# Side-chain replacements in a minibinder against a cobalamin-binding protein

How can a small protein cover exposed aromatic and aliphatic side chains while satisfying the charged and polar groups between them? That is the problem posed by this site on a bacterial cobalamin-binding protein. The structures and binding outcomes described here all come from computation, and none from experiment.

Target sequence: MSPSSEPDSEFASGPAASSAPSPRDAHVAALLERYLAAQLKGQRQEAMRLVLEDGVGAGLSVADLQLRVIGPAQQEIGRLWQENRITVAQEHLATAISQLVLAQLYRHLPRDPPNGKRVTVACVEGELHEVGARMASDFLEMSGFDVEFLGANVPTDSLVRWVEDAKPDLLCLSATMSFHLAALQEAIERVRTIAPHLPIAVGGHAFEWARGLEDKLGVTFYGKDARALVAGACKELGV

Starting binder, 79 residues: MSRRERDIDEIVEILMMELPRYLKYYGIPEDVTEDDLVDMLLTVLALVKPDVTDEELEREGKRFRRFARRFAREVRRRR

Structure prediction before any mutation:
């Protein structure tokens, strides 16, 4: 099998000894390793150079860089932090580097023609893990949505007022830590009170292990990743 | 892989693993009590497993309390 047709994943089954990675797959793997190393050493300029010059400059799309470099690096940073191999301060530094890199990648974001739909994306009250939601916002923008990314830790009262005033076509809420699911539930309930027909999507790491929760919360759909979120938004909003 | 409903033991293990991560990331309030930690754990358990019984909540609350006590000693030792 040609490595260029579909990247291997940890969920691929079968006895296949993987074929040698394509030159592009090898390049991405090296880029991920170097980006993570730069994060751990606090090297902002090197992290930026890797993504912009060795990534974009080598023909990698913003989508590939986010899904195959920045996202996996953030997952590894989270794992290292969870395992007490880095401190909270080191995790914050690594995350700040990714936020800077994502801001610079925004300039290279390809965009489909505007589709006329407005989407609000927010991390629920208390939730500081925003990198995933920012990347999901970028994916929505690439598909032509008009996106208002409200960022981390959006107080529920402010979110409700935003929905009343802005009247988005879709609200996307993110909860990474399970200890923010109560805030997510409250946000959904209160938004339903003032906008009972507003589609609500949910995403974030909390939903990966609390399966079926999205049905119990009564949301419109669950975005397991940025591409699923875009697909659900397009389906729900008729674009 | 199909998503399946987790049994209560799996949920409890996930929550007990996640709580130290949460507190390390957000900071441990000076005045946090064992009761506060147990309440946080029980609140999420009831949300993610709404069919949990009062007997199960009482049983897991005792387990959560033992966990919270050990965790509190570990945090104090590092200070």
């Amino acid at each position: 099998m040609s490595p260029s047709s579909e990247p291997d994943s940890e969920f691929a089954s079968g006895p296949a000894a993987s074929s040698a990675p394509s030159p592009r797959d090898a390049h991405v793997a090296a880029l991920l390793e170097r980006y993570l190393a730069a994060q751990l050493k606090g090297q902002r300029q090197e992290a930026m150079r890797l993504v912009l010059e060795d990534g974009v400059g080598a023909g990698l799309s913003v989508a590939d860089l986010q899904l195959r470099v920045i996202g996996p690096a953030q997952q590894e940073i989270g794992r290292l932090w969870q395992e007490n191999r880095i401190t909270v301060a080191q995790e914050h530094l690594a995350t700040a580097i990714s936020q800077l890199v994502l801001a610079q990648l925004y300039r290279h974001l390809p965009r489909d023609p505007p589709n006329g739909k407005r989407v609000t994306v927010a991390c629920v009250e208390g939730e500081l893990h925003e990198v995933g939601a920012r990347m999901a916002s970028d994916f929505l923008e690439m598909s032509g949505f008009d996106v208002e990314f409200l960022g981390a830790n959006v107080p529920t009262d402010s979110l409700v007022r935003w929905v009343e005033d802005a009247k988005p076509d879709l609200l996307c809420l993110s909860a990474t830590m399970s200890f923010h699911l109560a805030a997510l539930q409250e946000a959904i309930e209160r938004v339903r009170t003032i906008a009972p027909h507003l589609p609500i999507a949910v995403g974030g790491h909390a939903f990966e292990w609390a399966r079926g929760l999205e049905d119990k919360l009564g949301v419109t759909f669950y975005g397991k990743d940025a591409r699923a979120l875009v697909a659900g938004a397009c389906k729900e909003l008729g674009v | 892989m199909s998503r399946r409903e987790r049994d209560i033991d799996e949920i409890v293990e996930i929550l007990m693993m996640e709580l130290p991560r949460y507190l390390k990331y957000y900071g441990i309030p000076e005045d946090v009590t064992e009761d506060d930690l147990v309440d946080m754990l029980l609140t999420v358990l009831a949300l993610v497993k709404p069919d949990v019984t009062d007997e199960e909540l009482e049983r897991e609350g005792k387990r959560f309390r033992r966990f919270a006590r050990r965790f509190a000693r570990e945090v104090r030792r590092r200070r």

Each candidate is built on the best design so far, called the template, and compared with it. Replacements are always in the binder.

## Aspartate in place of Arg6

What does reversing a charge in the binder's opening loop do?

The candidate is predicted to bind more weakly. Arg6 lies against the target's Trp209 and hydrogen-bonds to its backbone, while the shorter aspartate has no steady partner. The binder also shifts, and its Arg3 loses a salt bridge to target Glu214. Arginine stays.

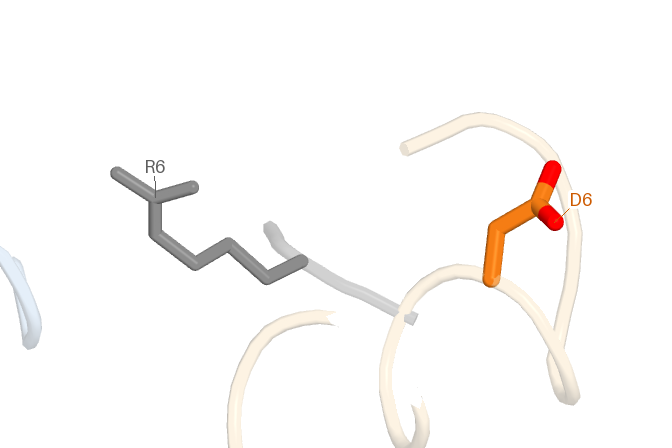
Aspartate (orange) in place of Arg6 (gray), with the old binder laid onto the new pose; target residues, blue in close-ups, are too distant to appear. Only one of the repeated predictions is pictured each time, with dashes for its possible hydrogen bonds; the text counts only contacts that most of the models share.

## Tyrosine in place of Ile14

How does an aromatic ring fare at this point in the first helix?

Predicted binding is far tighter, and this candidate becomes the template. Both side chains rest on the target's Trp209, so the contacts alone do not explain the gain. A broad ring plausibly covers the tryptophan better than a branched chain does.

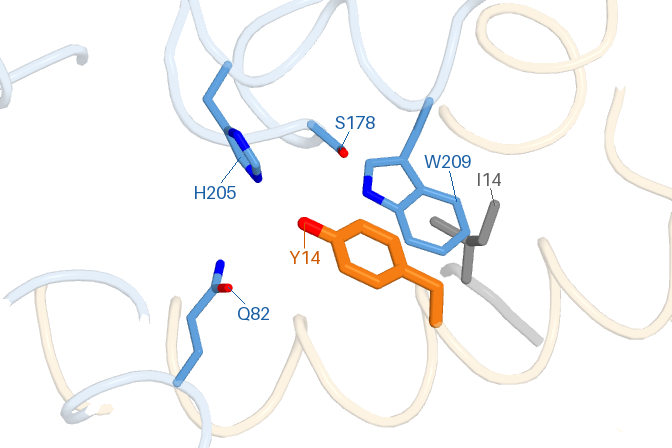
Tyrosine in place of Ile14, with target Gln82, Ser178, His205 and Trp209.

## Arginine in place of Lys24

Does the kind of positive side chain matter here in the first helix?

Predicted binding is about the same, so the template stands. Either residue only grazes the target's Val88, and the charge is conserved.

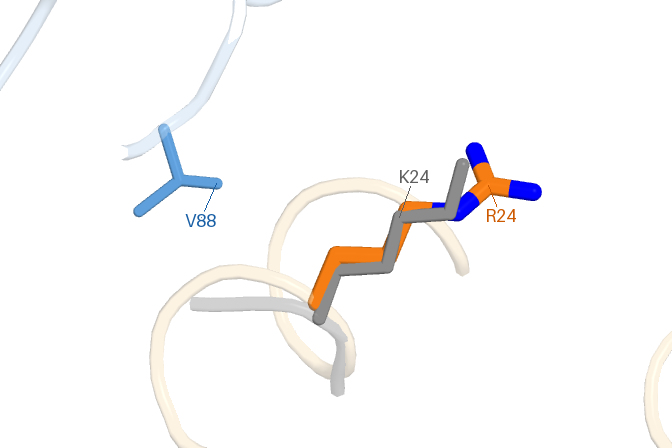
Arginine in place of Lys24, with target Val88.

## Aspartate in place of Glu5, alanine in place of Arg21, leucine in place of Val48

What comes of altering the opening loop and both helices together?

The candidate is predicted to bind about as tightly as the template and is set aside. Asp5 loses a salt bridge to target Arg211, and Ala21 stays against target Trp81 and Gln82 but gives up a hydrogen bond to the latter's backbone. Leu48 adds contact with target Leu181. These effects may cancel, or each may be small.

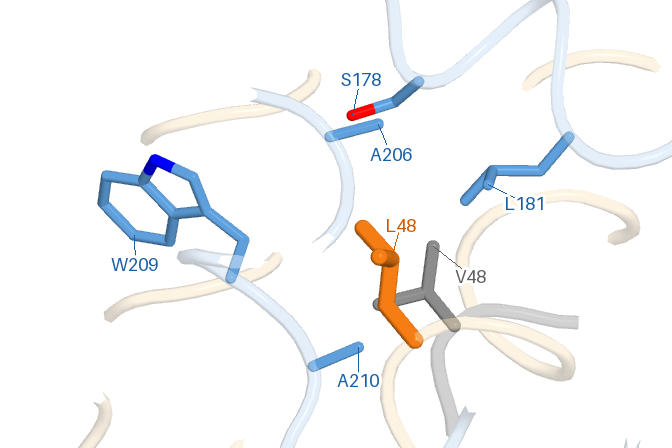
Leucine in place of Val48, with target Leu181, Trp209 and Ala210.

## Asparagine in place of Val44

How does the second helix respond to a polar amide?

This candidate is predicted to bind more weakly and is dropped. Valine sits against the target's Ser178 and Phe179; asparagine still touches Phe179 and hydrogen-bonds to the Ser178 backbone. That bond probably does not repay the cost of stripping water from an amide beside a nonpolar ring.

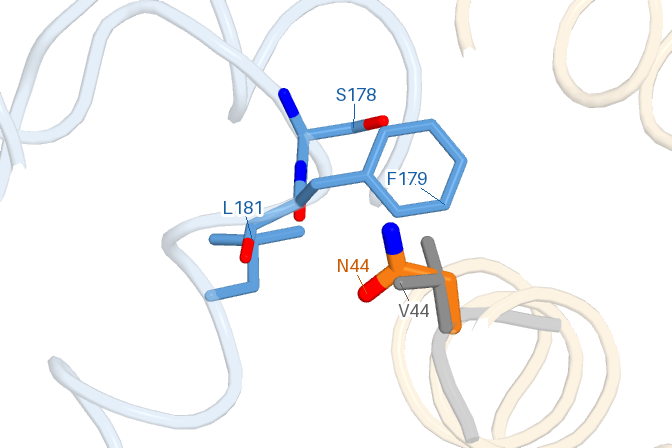
Asparagine in place of Val44, with target Ser178, Phe179 and Leu181.

## Tryptophan in place of Glu10

What does a large ring do early in the first helix?

It leaves predicted binding essentially unchanged, and glutamate stays. Tryptophan settles against the target's Trp209, which glutamate hardly reaches. Meanwhile binder Arg3 loses hydrogen bonds to the backbone of target Phe207 and Ala210, perhaps offsetting the new contact.

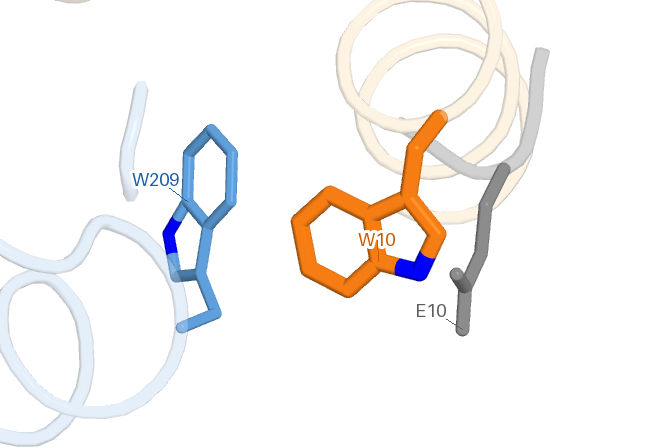
Tryptophan in place of Glu10, with target Trp209.

## Alanine in place of Tyr25

What if this first-helix side chain shrinks to a methyl group?

The candidate is predicted to bind far more weakly, so tyrosine stays. Tyr25 touches the target's Trp81, Val88, Glu91, His92, Leu128 and His129, hydrogen-bonding to Glu91 and His92. Alanine reaches only Trp81, and without a ring it probably leaves too much space unfilled.

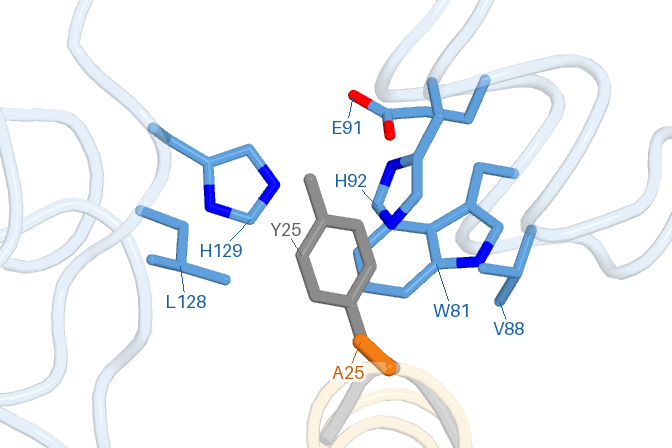
Alanine in place of Tyr25, with target Trp81, Val88, Glu91, His92, Leu128 and His129.

## Leucine in place of Arg3, aspartate in place of both Glu5 and Pro50

What follows when the binder's loops become more negative?

Binding is predicted to be weaker, and the template stands. Leu3 finds target Trp209, Ala210 and the Arg211 backbone, but lacks arginine's salt bridge to Glu214. Asp5 loses target Arg211, and Asp50 only skims target Lys216, where proline rests. No single replacement can be assigned the loss.

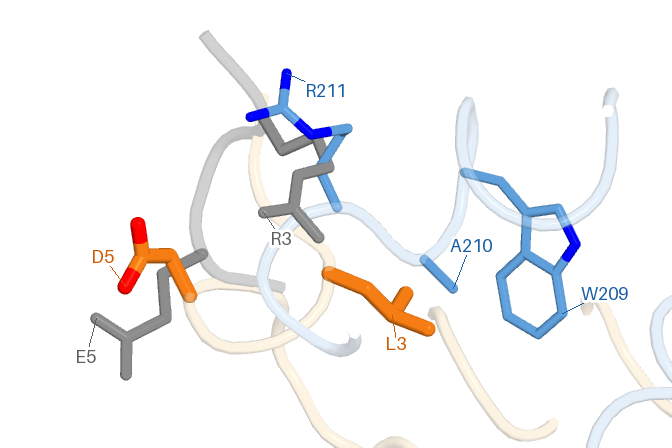
Leucine in place of Arg3 and aspartate in place of Glu5, with target Trp209, Ala210 and Arg211 and the old binder laid onto the new pose.

## Proline in place of Glu30, isoleucine in place of Thr43, leucine in place of Val48

How do a stiffer connecting loop and a more hydrophobic second helix fare?

Predicted binding hardly moves, and none of these is kept. Position 30 has no steady target contact either way, and position 43 only brushes target Ala182. Leu48 again adds target Leu181 to Trp209 and Ala210, without evident benefit.

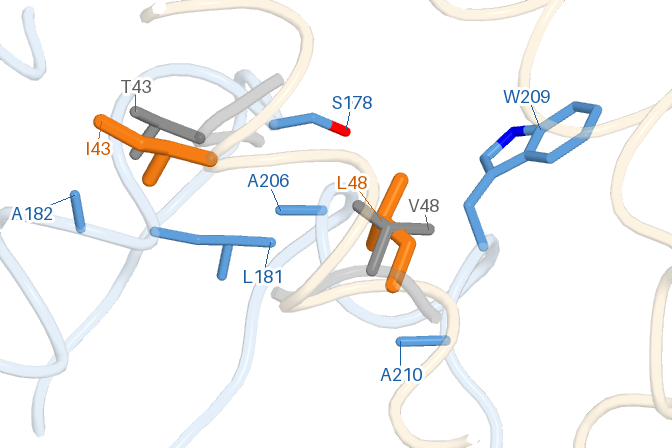
Leucine in place of Val48 and isoleucine in place of Thr43, with target Leu181, Ala182, Trp209 and Ala210.

## Glutamine in place of Glu5

What happens when this loop residue loses its charge?

The candidate is predicted to bind about as tightly, and the template stands. Glutamate forms a salt bridge with the target's Arg211, whereas glutamine has no lasting contact. The bridge seems to be worth little, as is common where water competes for charges.

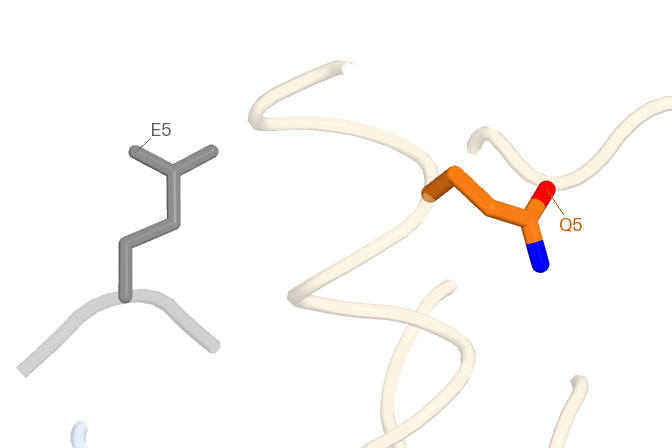
Glutamine in place of Glu5, with the old binder laid onto the new pose and no target residue near enough to draw.

## Histidine in place of Tyr25

What does a smaller, more polar ring do here?

Predicted binding holds level, and tyrosine stays. Of tyrosine's target partners, histidine keeps only Trp81, just as alanine does, so those contacts do not explain why it fares so differently. An aromatic ring against Trp81 may be what counts, though a new hydrogen bond from binder Tyr14 to target His205 could also compensate.

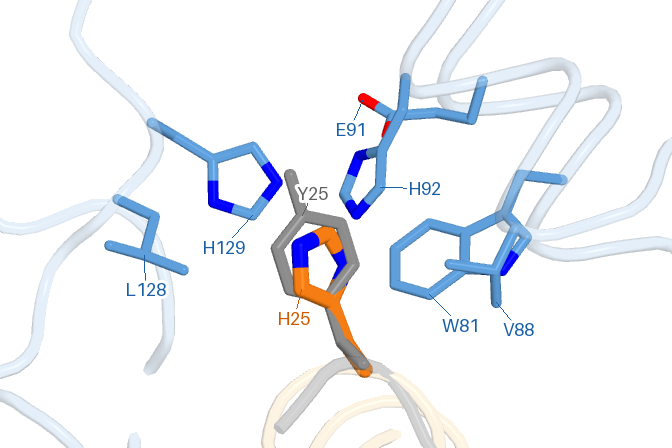
Histidine in place of Tyr25, with target Trp81, Val88, Glu91, His92, Leu128 and His129.

## Isoleucine in place of Leu19

Does moving a side-chain branch matter in the middle of the first helix?

The candidate is predicted to bind far more weakly, and leucine stays. Both isomers touch the target's Phe179, so the contacts offer no explanation. Branching next to the backbone may spoil the fit against that ring or within the binder.

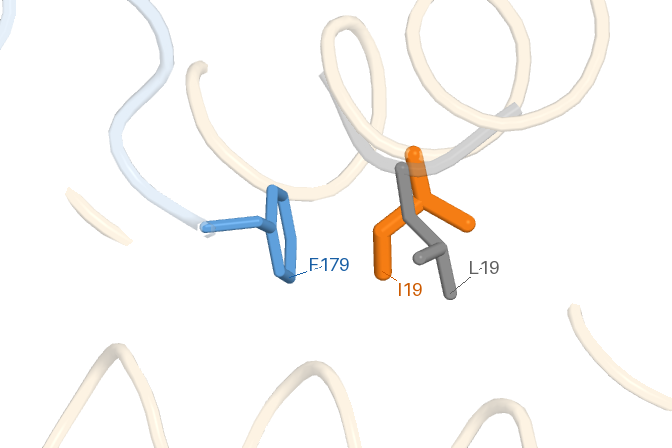
Isoleucine in place of Leu19, with target Phe179.

## Glutamate in place of Asp39

What does a longer acid do in the second helix?

No real change in binding is predicted, and aspartate stays. Neither residue has a steady contact with the target, which probably accounts for the tolerance.

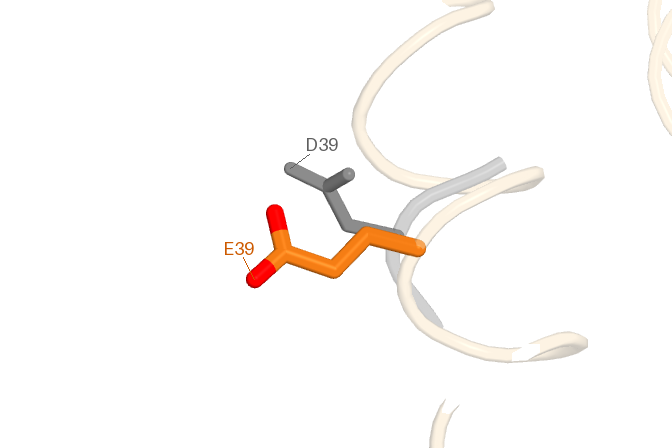
Glutamate in place of Asp39, with no target residue near enough to draw.

## Proline in place of Tyr22

How does the first helix respond to proline?

Far weaker binding is predicted, and the candidate is dropped. Tyr22 lies against the target's Met177, Phe179 and His180; with proline, the binder cannot be placed reliably at all. Proline removes the aromatic ring and lacks the backbone NH that a helix needs, so both packing and fold may suffer.

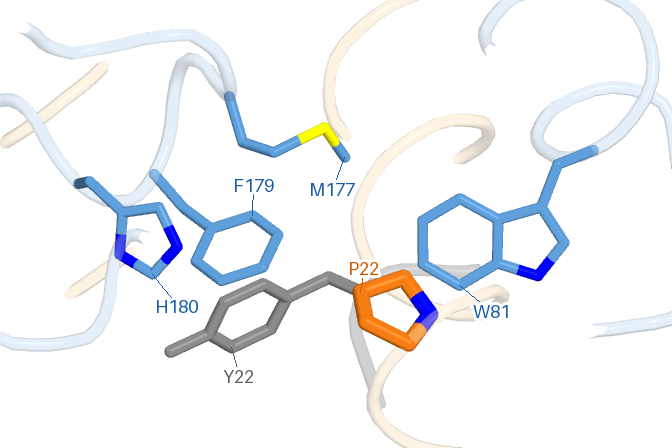
Proline in place of Tyr22, with target Trp81, Met177, Phe179 and His180.

## Alanine in place of Val44

What does a smaller nonpolar residue do in the second helix?

This candidate is predicted to bind more tightly and becomes the template. Alanine keeps valine's contact with target Phe179, and binder Pro50 now reaches target Leu213. Alanine suits helices and may let this one sit closer, without asparagine's polar burden.

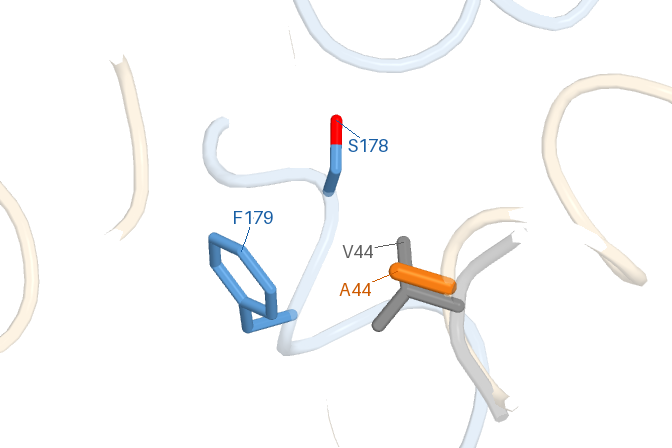
Alanine in place of Val44, with target Ser178 and Phe179.

## Alanine in place of Arg21, glutamate in place of Leu23, arginine in place of Lys24

What comes of redistributing charge along the first helix?

Tighter binding is predicted, and all three replacements enter the template. Ala21 remains against target Trp81 and Gln82, though a hydrogen bond to Gln82 goes. Arg24 keeps lysine's hydrogen bond to target Asn84, leans on that residue instead of Val88, and adds a bond to the Trp81 backbone. Position 23 has no steady target contact before or after.

Arg24 alone, and Ala21 in another combination, make no clear difference on an earlier template, so the credit belongs to the set.

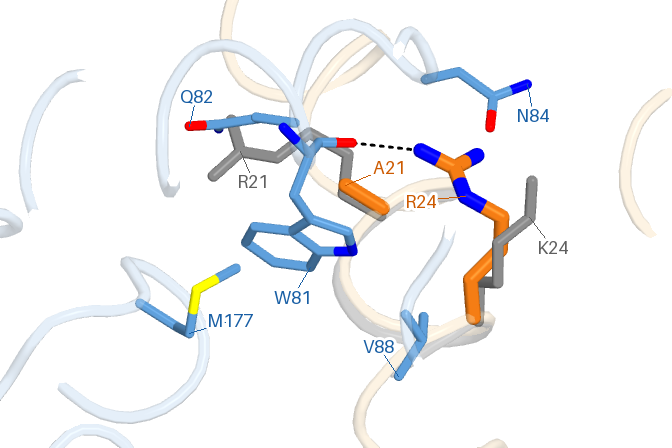
Arginine in place of Lys24 and alanine in place of Arg21, with target Trp81, Gln82, Asn84, Val88 and Met177.

## Isoleucine in place of Tyr14

How does the starting residue fare in this altered template?

The candidate is predicted to bind more weakly, so tyrosine stays. Both residues touch the target's Trp209, but here tyrosine also hydrogen-bonds to target Gln82 and His205, which isoleucine cannot do. Ring and hydroxyl probably both contribute.

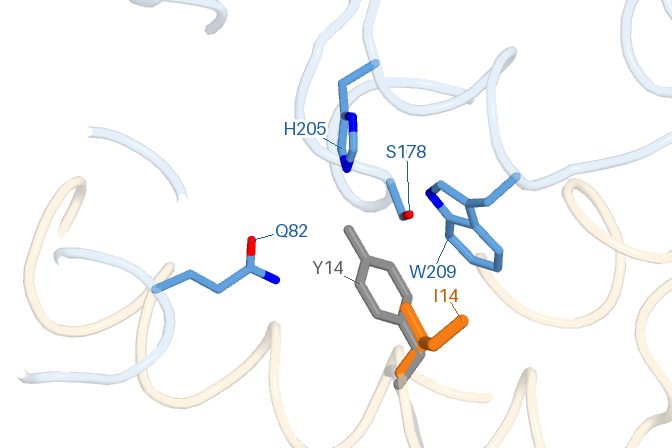
Isoleucine in place of Tyr14, with target Gln82, Ser178, His205 and Trp209.

## What does this target want from a binder?

The best design carries Tyr14, Ala21, Glu23, Arg24 and Ala44. It is predicted to bind far more tightly than the start, with a confidently modelled interface.

Final sequence: MSRRERDIDEIVEYLMMELPAYERYYGIPEDVTEDDLVDMLLTALALVKPDVTDEELEREGKRFRRFARRFAREVRRRR

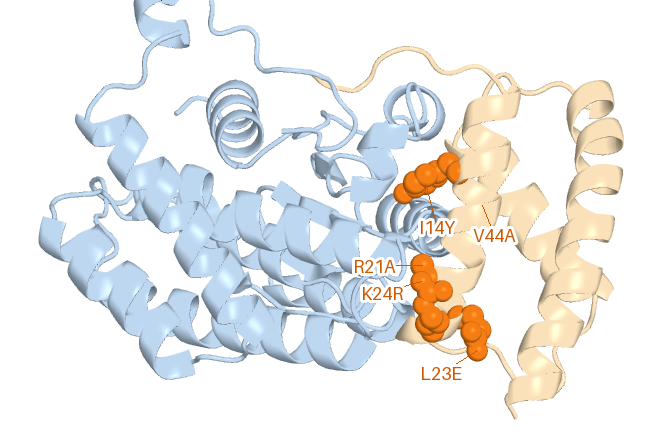
The whole final complex, with the target pale blue, the binder pale orange and side chains that differ from the start as orange spheres.

The predictions favor an interface carried by the binder's first helix: tyrosine at 14 against target Trp209, leucine at 19 against target Phe179, and an aromatic ring at 25 against target Trp81. Binder Tyr22 covers target Met177, Phe179 and His180, although it is compared only with proline. Binder Glu18 and Tyr26 supply further packing and hydrogen bonds but are never varied.

Elsewhere in the binder, the predictions favor a small nonpolar residue at 44, arginine at 6, and Ala21, Glu23 and Arg24 as a group. Positions 5, 10 and 39 tolerate the single replacements tried. They argue against aspartate at 6, isoleucine at 14 or 19, proline at 22, alanine at 25, asparagine at 44, and the combination of Leu3, Asp5 and Asp50.